# Designing a minibinder against a Bacillota cAMP-binding domain

The target is a cAMP-binding domain from Bacillota, of the kind found in CRP or in the regulatory subunits of cAMP-dependent protein kinases.

Target sequence: MKNLGKLQRKQLFSQLPVPIVTKYLSHCLSKKYKKKAEIFGPEEHSEYIYLVVSGRIRVYLRYPNGKEFTLTLLDAGDTYSGHTRAFGQAIVDSEILFIPVETFRNLLMEVPSFAMTVIGVLGDSLKNSINTIESLVFKEVNKRLYQFIYSLALSSDRQELHSFQVNIGLTHQQIATIVGSTRQTVNTFFNNLQKEGVLILGKDKIIIQKFDIIMERAKDDDE

Starting binder: NLEELVVKLRKFEKDYDDFMKEANENLTKKLVKRFAKKIERIIEAVDEAIEDLENNDDPTEDEKFILEILKKLRFDLKILLKLVKRFL

The predicted pose of the binder on its target:
């Protein structure tokens, strides 16, 4: 298990002595996935906690008509637990560590102070659930907001591919009237994207950090 | 309604983050009791949303997904409450 030092640094296990991390995690299965490979589907057992060691995973729903809806992207250090009818697919070459839920139970029994670590893992699961609920509740409004940002980006000089500025020239209230929403929803949308690292909010502009995410989220379901 | 639930869930996420930060500095029974009450309140809000969705005779596909995720969230919240109360 060549990435144990990395796992120790990933706050989730930082409170445990290296010998204990080695004892419990060194035998966990690690798998490498090529771009586009499926990692999990909706029917798989939730016997594992998935830890992204490297790469990026798209978590999405598939509707009966075949359309897809991307819920989130998982980066290195992120965990995913439980299956809520979601699929997971590598969007670049990725490595995933499969941590058995039973490993967490055994650690809790042997090291009672590990309860805070388990609370941390539950926190990640809770945040994933909240993100998914929010995405579904605001799916149509958020789609229009992504399409709005995408269209502004196409109108801008995008000479550089990693980060570029977009002048908005509109208040959040004015954007709300354009997309058929409320100022509060627009505020929340932009603040969430900034927290996610997708963009940075400026005075009357935005700095797009992850244009690929904006493109993916602006797509119609058919695409 | 579900939009109001999302607002409550995001508030709870902040309460969880605050709890984790404060617990790393100084885990006290007062902090634990306060957070346990917040967990209990959000479970009540989630329970209400689950009941409302289960009483809907013609849910959309999105509402079916939301219902399943809320049930998972409720289960995780109940486990969280048990673990947090362990420090009392």

Every structure here, and every verdict on whether a swap helps or hurts binding, is computed rather than measured.

## 1. I66V

Is I66V deleterious to binding? No, it is predicted to be neutral. On the binder's third helix, valine rests against the target's L136 just as isoleucine does, so the extra carbon seems dispensable. The starting design remains the template, the best so far, to which each swap is applied.

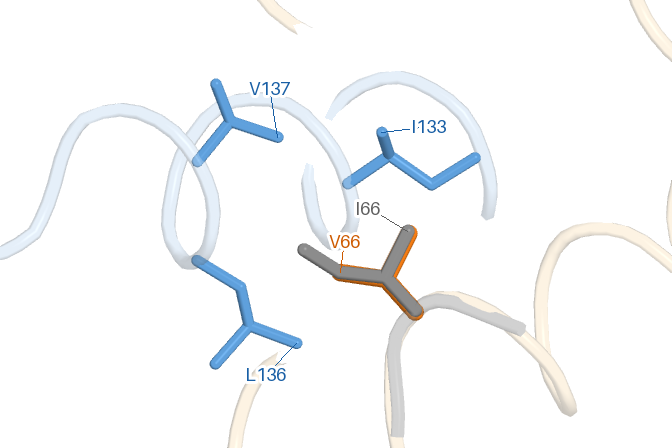
I66V beside the target's I133, L136 and V137, with the old side chain gray, the new one orange and target residues blue. Only one of the repeated predictions is pictured each time, with dashes for its possible hydrogen bonds; the text follows the consensus of the predictions, so the two can differ.

## 2. K72T

With K72T, would the complex be more or less stable? About equally stable, the prediction says. Lysine, on helix 3, lies against the target's T84 and hydrogen-bonds to its S125. The shorter threonine instead touches the target's H83 and bonds to its backbone, apparently an even trade.

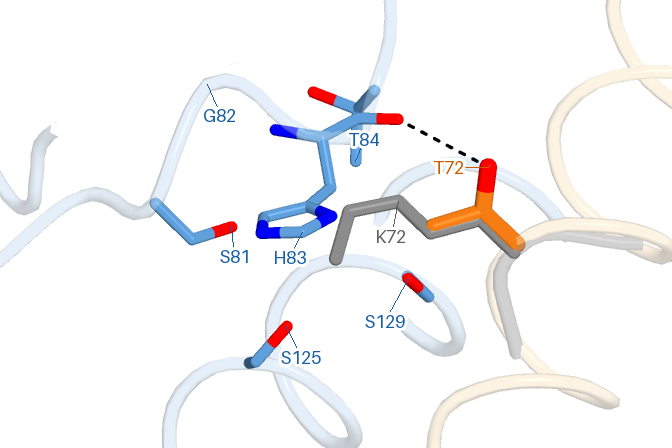
K72T with the target's H83, T84 and S125.

## 3. M20L

In which direction does M20L push binding? Nowhere; predicted binding stays put. Methionine reaches from helix 1 to the target's M116 and I119, which the branched leucine only grazes. The binder's Y16 picks up packing against I119, perhaps making up the difference.

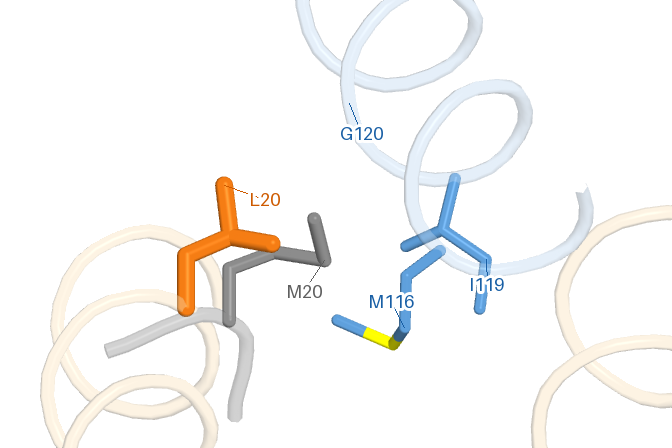
M20L near the target's M116, I119 and G120.

## 4. L9M+R10L

Does L9M+R10L outperform the template? Yes, it is predicted to bind better. On helix 1, methionine keeps leucine's contacts with the target's I130 and I133. Next door, L10 gives up arginine's hydrogen bond to the target's N131 and salt bridge to E134, and simply leans on I130 and E134.

Exposed polar pairs compete with water, so a greasier cover for I130 may be worth more, though neither swap can take the credit alone. This design becomes the template.

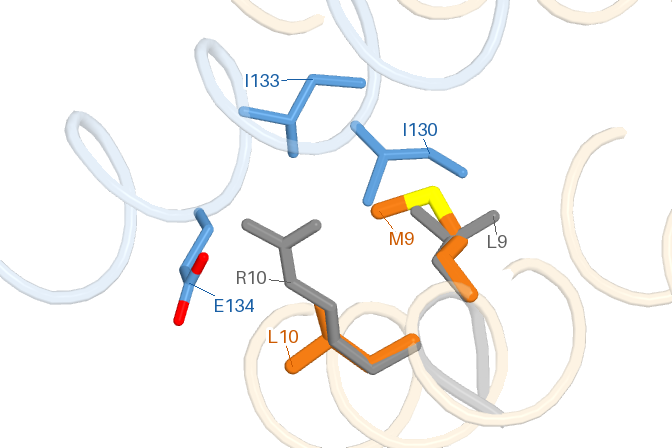
L9M+R10L by the target's I130, I133 and E134, with the old binder laid onto the new pose.

## 5. E61Q+R86M

Does E61Q+R86M show enhanced affinity? No, its predicted affinity is comparable. The swaps sit at opposite ends of helix 3. In the current template E61 forms a salt bridge with the target's K67, whereas the uncharged glutamine settles against the target's Y63 and P64. R86 only brushes the target's L108 and M109, and methionine meets A115 instead.

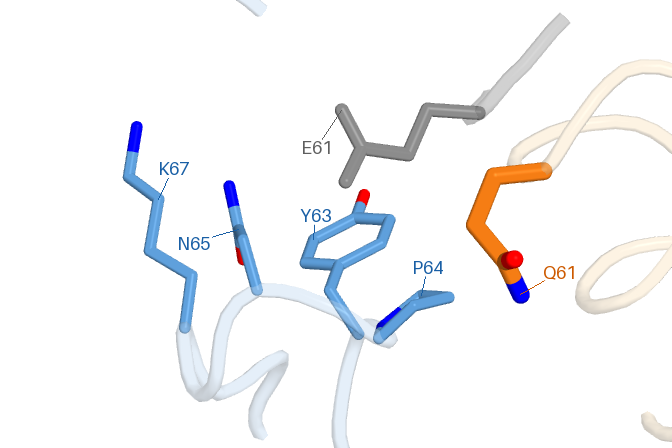
E61Q with the target's Y63, P64 and K67.

## 6. E13G+D76S

Is E13G+D76S deleterious to binding? Yes, according to the prediction. On helix 1, glycine loses glutamate's contact with the target's K127. On helix 3, D76 nestles against the target's L122 and L126 and hydrogen-bonds to S125, while serine retains only L126. Either loss could matter, as could glycine's tendency to loosen a helix. The template stays.

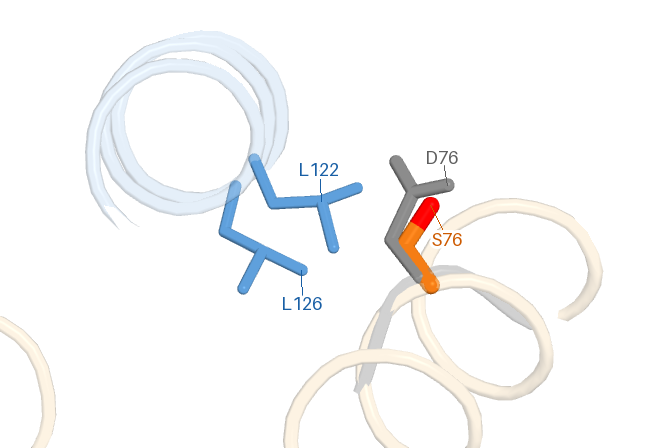
D76S near the target's L122 and L126, with the old binder laid onto the new pose.

## 7. E13H+R86M

Would E13H+R86M make the complex more or less stable? It is modelled as about equally stable. Histidine lies along the target's K127 as glutamate does, suggesting that position 13 needs no negative charge. M86 reaches the target's L108 and A115, with no evident benefit.

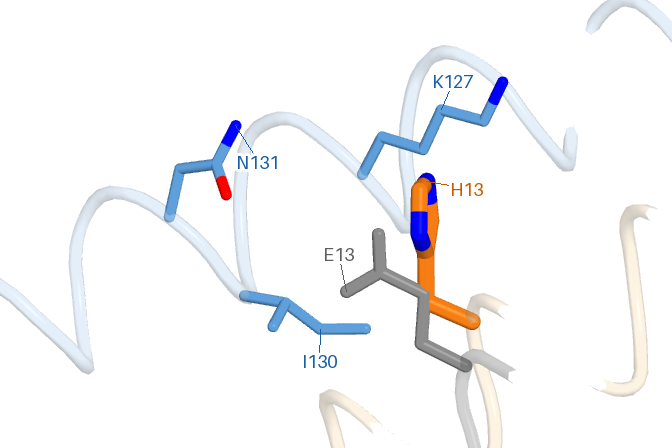
E13H beside the target's K127, I130 and N131.

## 8. K72H

Which way does K72H move binding? Neither way, in the model. Lysine's contacts with the target's T84 and S125 give way to a ring resting on the target's Y80. As with threonine, position 72 finds another partner, so it appears tolerant.

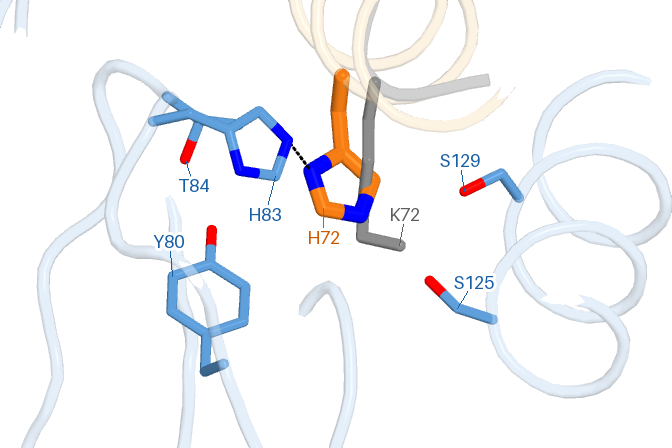
K72H among the target's Y80, T84 and S125.

## 9. L80Q+F87Q

Does L80Q+F87Q beat the template? No, they are predicted to perform alike. Late in helix 3, Q80 replaces leucine's packing on the target's I119 with a hydrogen bond to that residue's backbone. Q87 keeps phenylalanine's contact with the target's M116 but loses A115. The new bond may offset the lost hydrophobic surface.

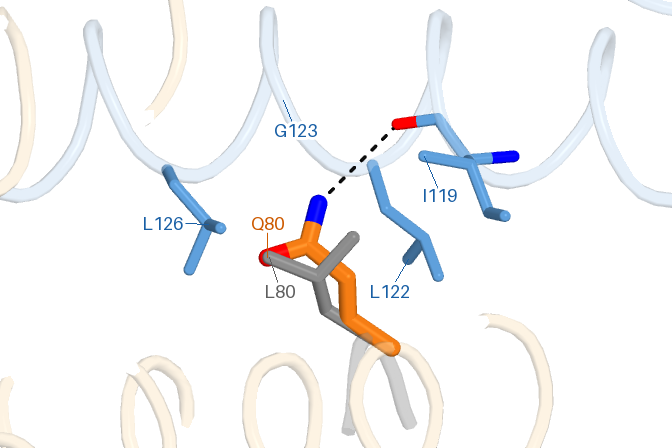
L80Q with the target's I119, L122, G123 and L126.

## 10. F12L

Does F12L improve affinity? No, computed affinity is much the same. Phenylalanine, on helix 1, hardly reaches the target's L126, and leucine makes no lasting contact with the target. There seems to be little here to lose.

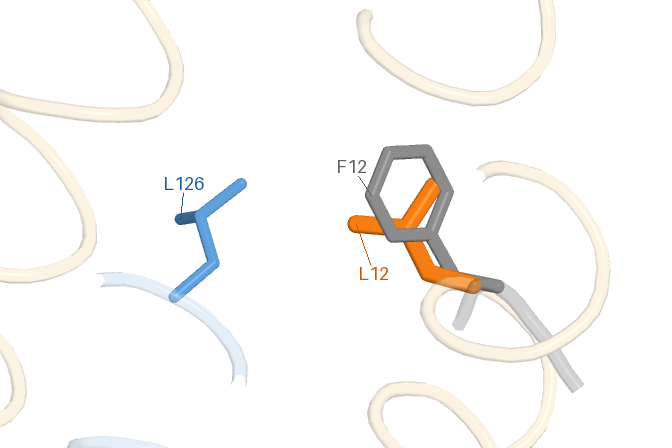
F12L near the target's L126.

## 11. E13M+D76Q

Does E13M+D76Q harm binding? Yes, it is predicted to be deleterious. Methionine keeps the contact with the target's K127 and adds I130. Glutamine preserves aspartate's contacts and adds a hydrogen bond to the target's S129, although the binder's L73 loses its own contact with that serine.

The added contacts do not explain the decline, and the two swaps cannot be separated. The template is unchanged.

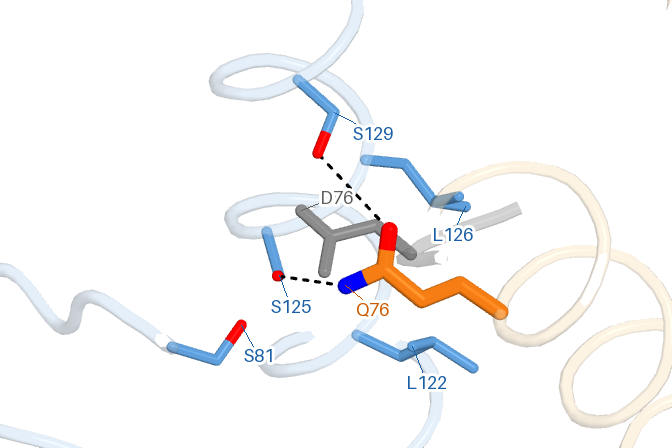
D76Q with the target's L122, S125, L126 and S129.

## 12. D76G

With D76G, would the complex be more or less stable? Less stable, by prediction. Glycine cannot make aspartate's hydrogen bond to the target's S125 and scarcely touches L122 and L126. The binder's L80 gains contact with both leucines, evidently without compensating. This lone swap shows that D76 matters in the model, and it stays.

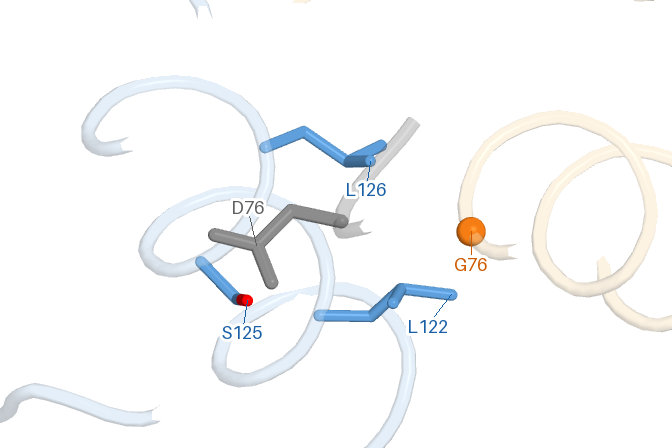
D76G facing the target's L122, S125 and L126.

## 13. R86M

In which direction does R86M alone push binding? Predicted binding holds level. Arginine's faint contact with the target's L108 and M109 is exchanged for methionine's with A115. Together with the two paired designs, this suggests that the tip of helix 3 gains little from a greasier side chain here.

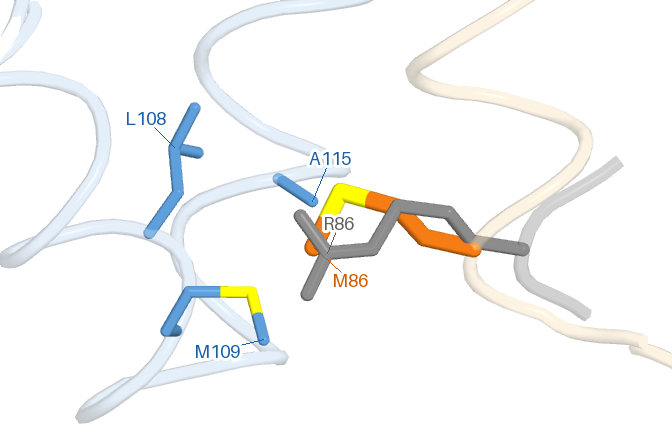
R86M near the target's L108, M109 and A115.

## 14. L80F

Does L80F outperform the template? No, the two are expected to bind similarly. Leucine touches the target's I119, while the larger ring also spreads over L122, G123 and L126. Far away, the binder's E3 loses its hydrogen bonds to the target's S181 and T185. There is room for a ring, but filling it brings no net gain.

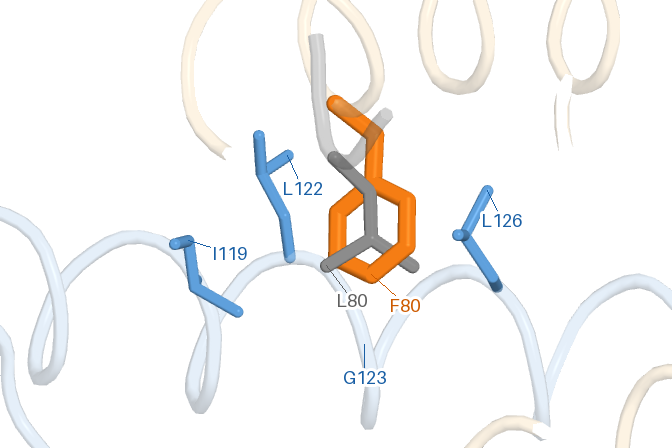
L80F against the target's I119, L122, G123 and L126.

## 15. L2Y+D76N

Does L2Y+D76N show enhanced affinity? No, predicted affinity is diminished. At the start of helix 1, tyrosine sits on the target's V137 as leucine does. Asparagine likewise reproduces aspartate's contacts with the target's L122, S125 and L126, so these contacts do not account for the drop.

Every design that replaces D76 has fared worse, hinting that the carboxylate itself matters, although L2Y could contribute here. Neither swap is kept.

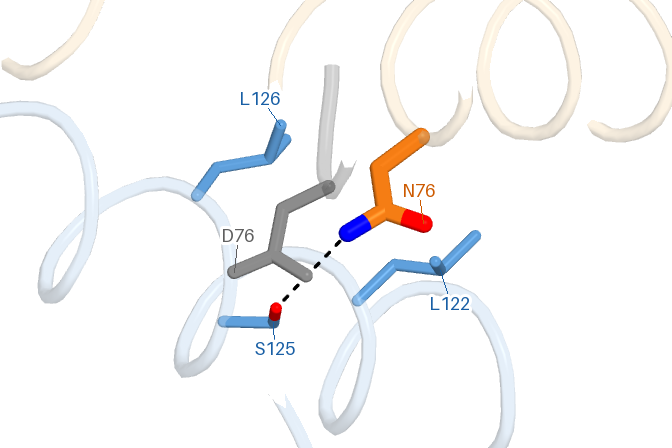
D76N with the target's L122, S125 and L126.

## 16. L80H

Is L80H deleterious to binding? Yes, the model finds it so. Histidine keeps leucine's contact with the target's I119 and adds L122 and L126, while the binder's E3 loses the same bonds as with L80F.

A polar ring may sit poorly among these hydrophobic residues without the backbone bond that glutamine finds. That is only an inference, since the glutamine design carries a second swap. L80 stays.

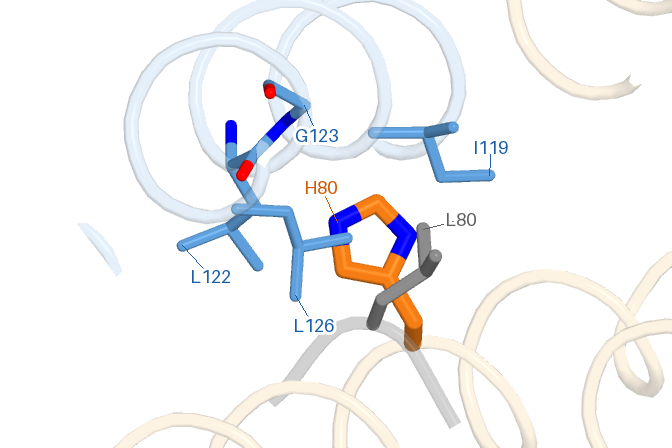
L80H against the target's I119, L122, G123 and L126.

## 17. D17W

Would D17W leave the complex more or less stable? About as stable as before, the calculation suggests. Aspartate on helix 1 forms a salt bridge with the target's K127, and tryptophan finds no consistent partner. That salt bridge appears to contribute little.

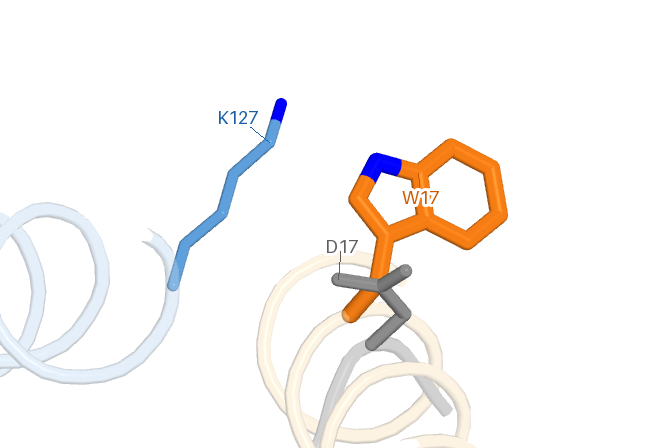
D17W near the target's K127.

## 18. F65N

In which direction does F65N push binding? Sharply upward, by prediction. Early in helix 3, phenylalanine lies against the target's Y63 and F69, both on strands. Asparagine keeps the F69 contact and hydrogen-bonds to Y63.

Nearby, the binder's D62 gains a salt bridge with the target's R144, its I69 meets the target's L71, and its K72 meets the target's Y80, while E3 lets go of the target's S181 and T185. The smaller polar side chain may let this end of the helix seat better. This design becomes the template.

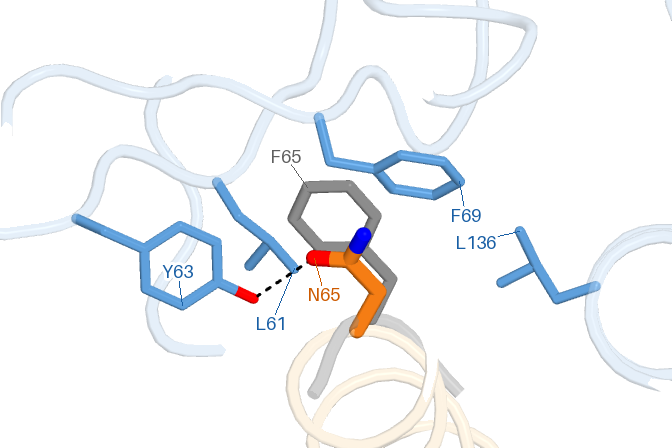
F65N with the target's L61, Y63, F69 and L136.

## What this target wants from a binder

The best design carries L9M+R10L+F65N. It is predicted to bind far better than the start, with a confidently modelled interface.

Final binder: NLEELVVKMLKFEKDYDDFMKEANENLTKKLVKRFAKKIERIIEAVDEAIEDLENNDDPTEDEKNILEILKKLRFDLKILLKLVKRFL

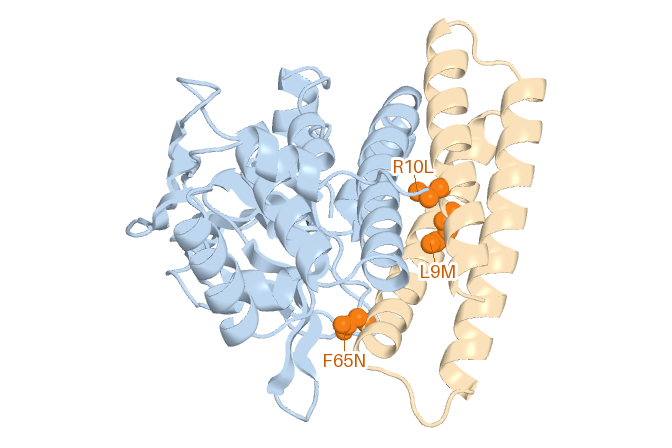
The whole final complex, with the target pale blue, the binder pale orange and side chains that differ from the start as orange spheres.

The predictions favor two helices laid along the target's helical stretch from A115 to F138. The binder's V6, M9, I69, L70, L73, L77 and L83 supply hydrophobic packing, and its Y16 bonds to the target's backbone at I119 and G120. Of these, only position 9 was varied, so their importance is inferred from the structure.

The clearest predicted preferences are for a small polar asparagine at binder position 65, bonded to the target's Y63, and aspartate at 76, bonded to the target's S125. Methionine at 9 and leucine at 10 are favored as a pair around the target's I130. Position 80 accepts leucine or phenylalanine, while 12, 17, 20, 66, 72 and 86 tolerate the swaps tried without improving.

The predictions argue against replacing D76, putting histidine at 80 or keeping bulky phenylalanine at 65. They also caution against chasing extra contacts or salt bridges, since neither reliably signals a better design on this surface.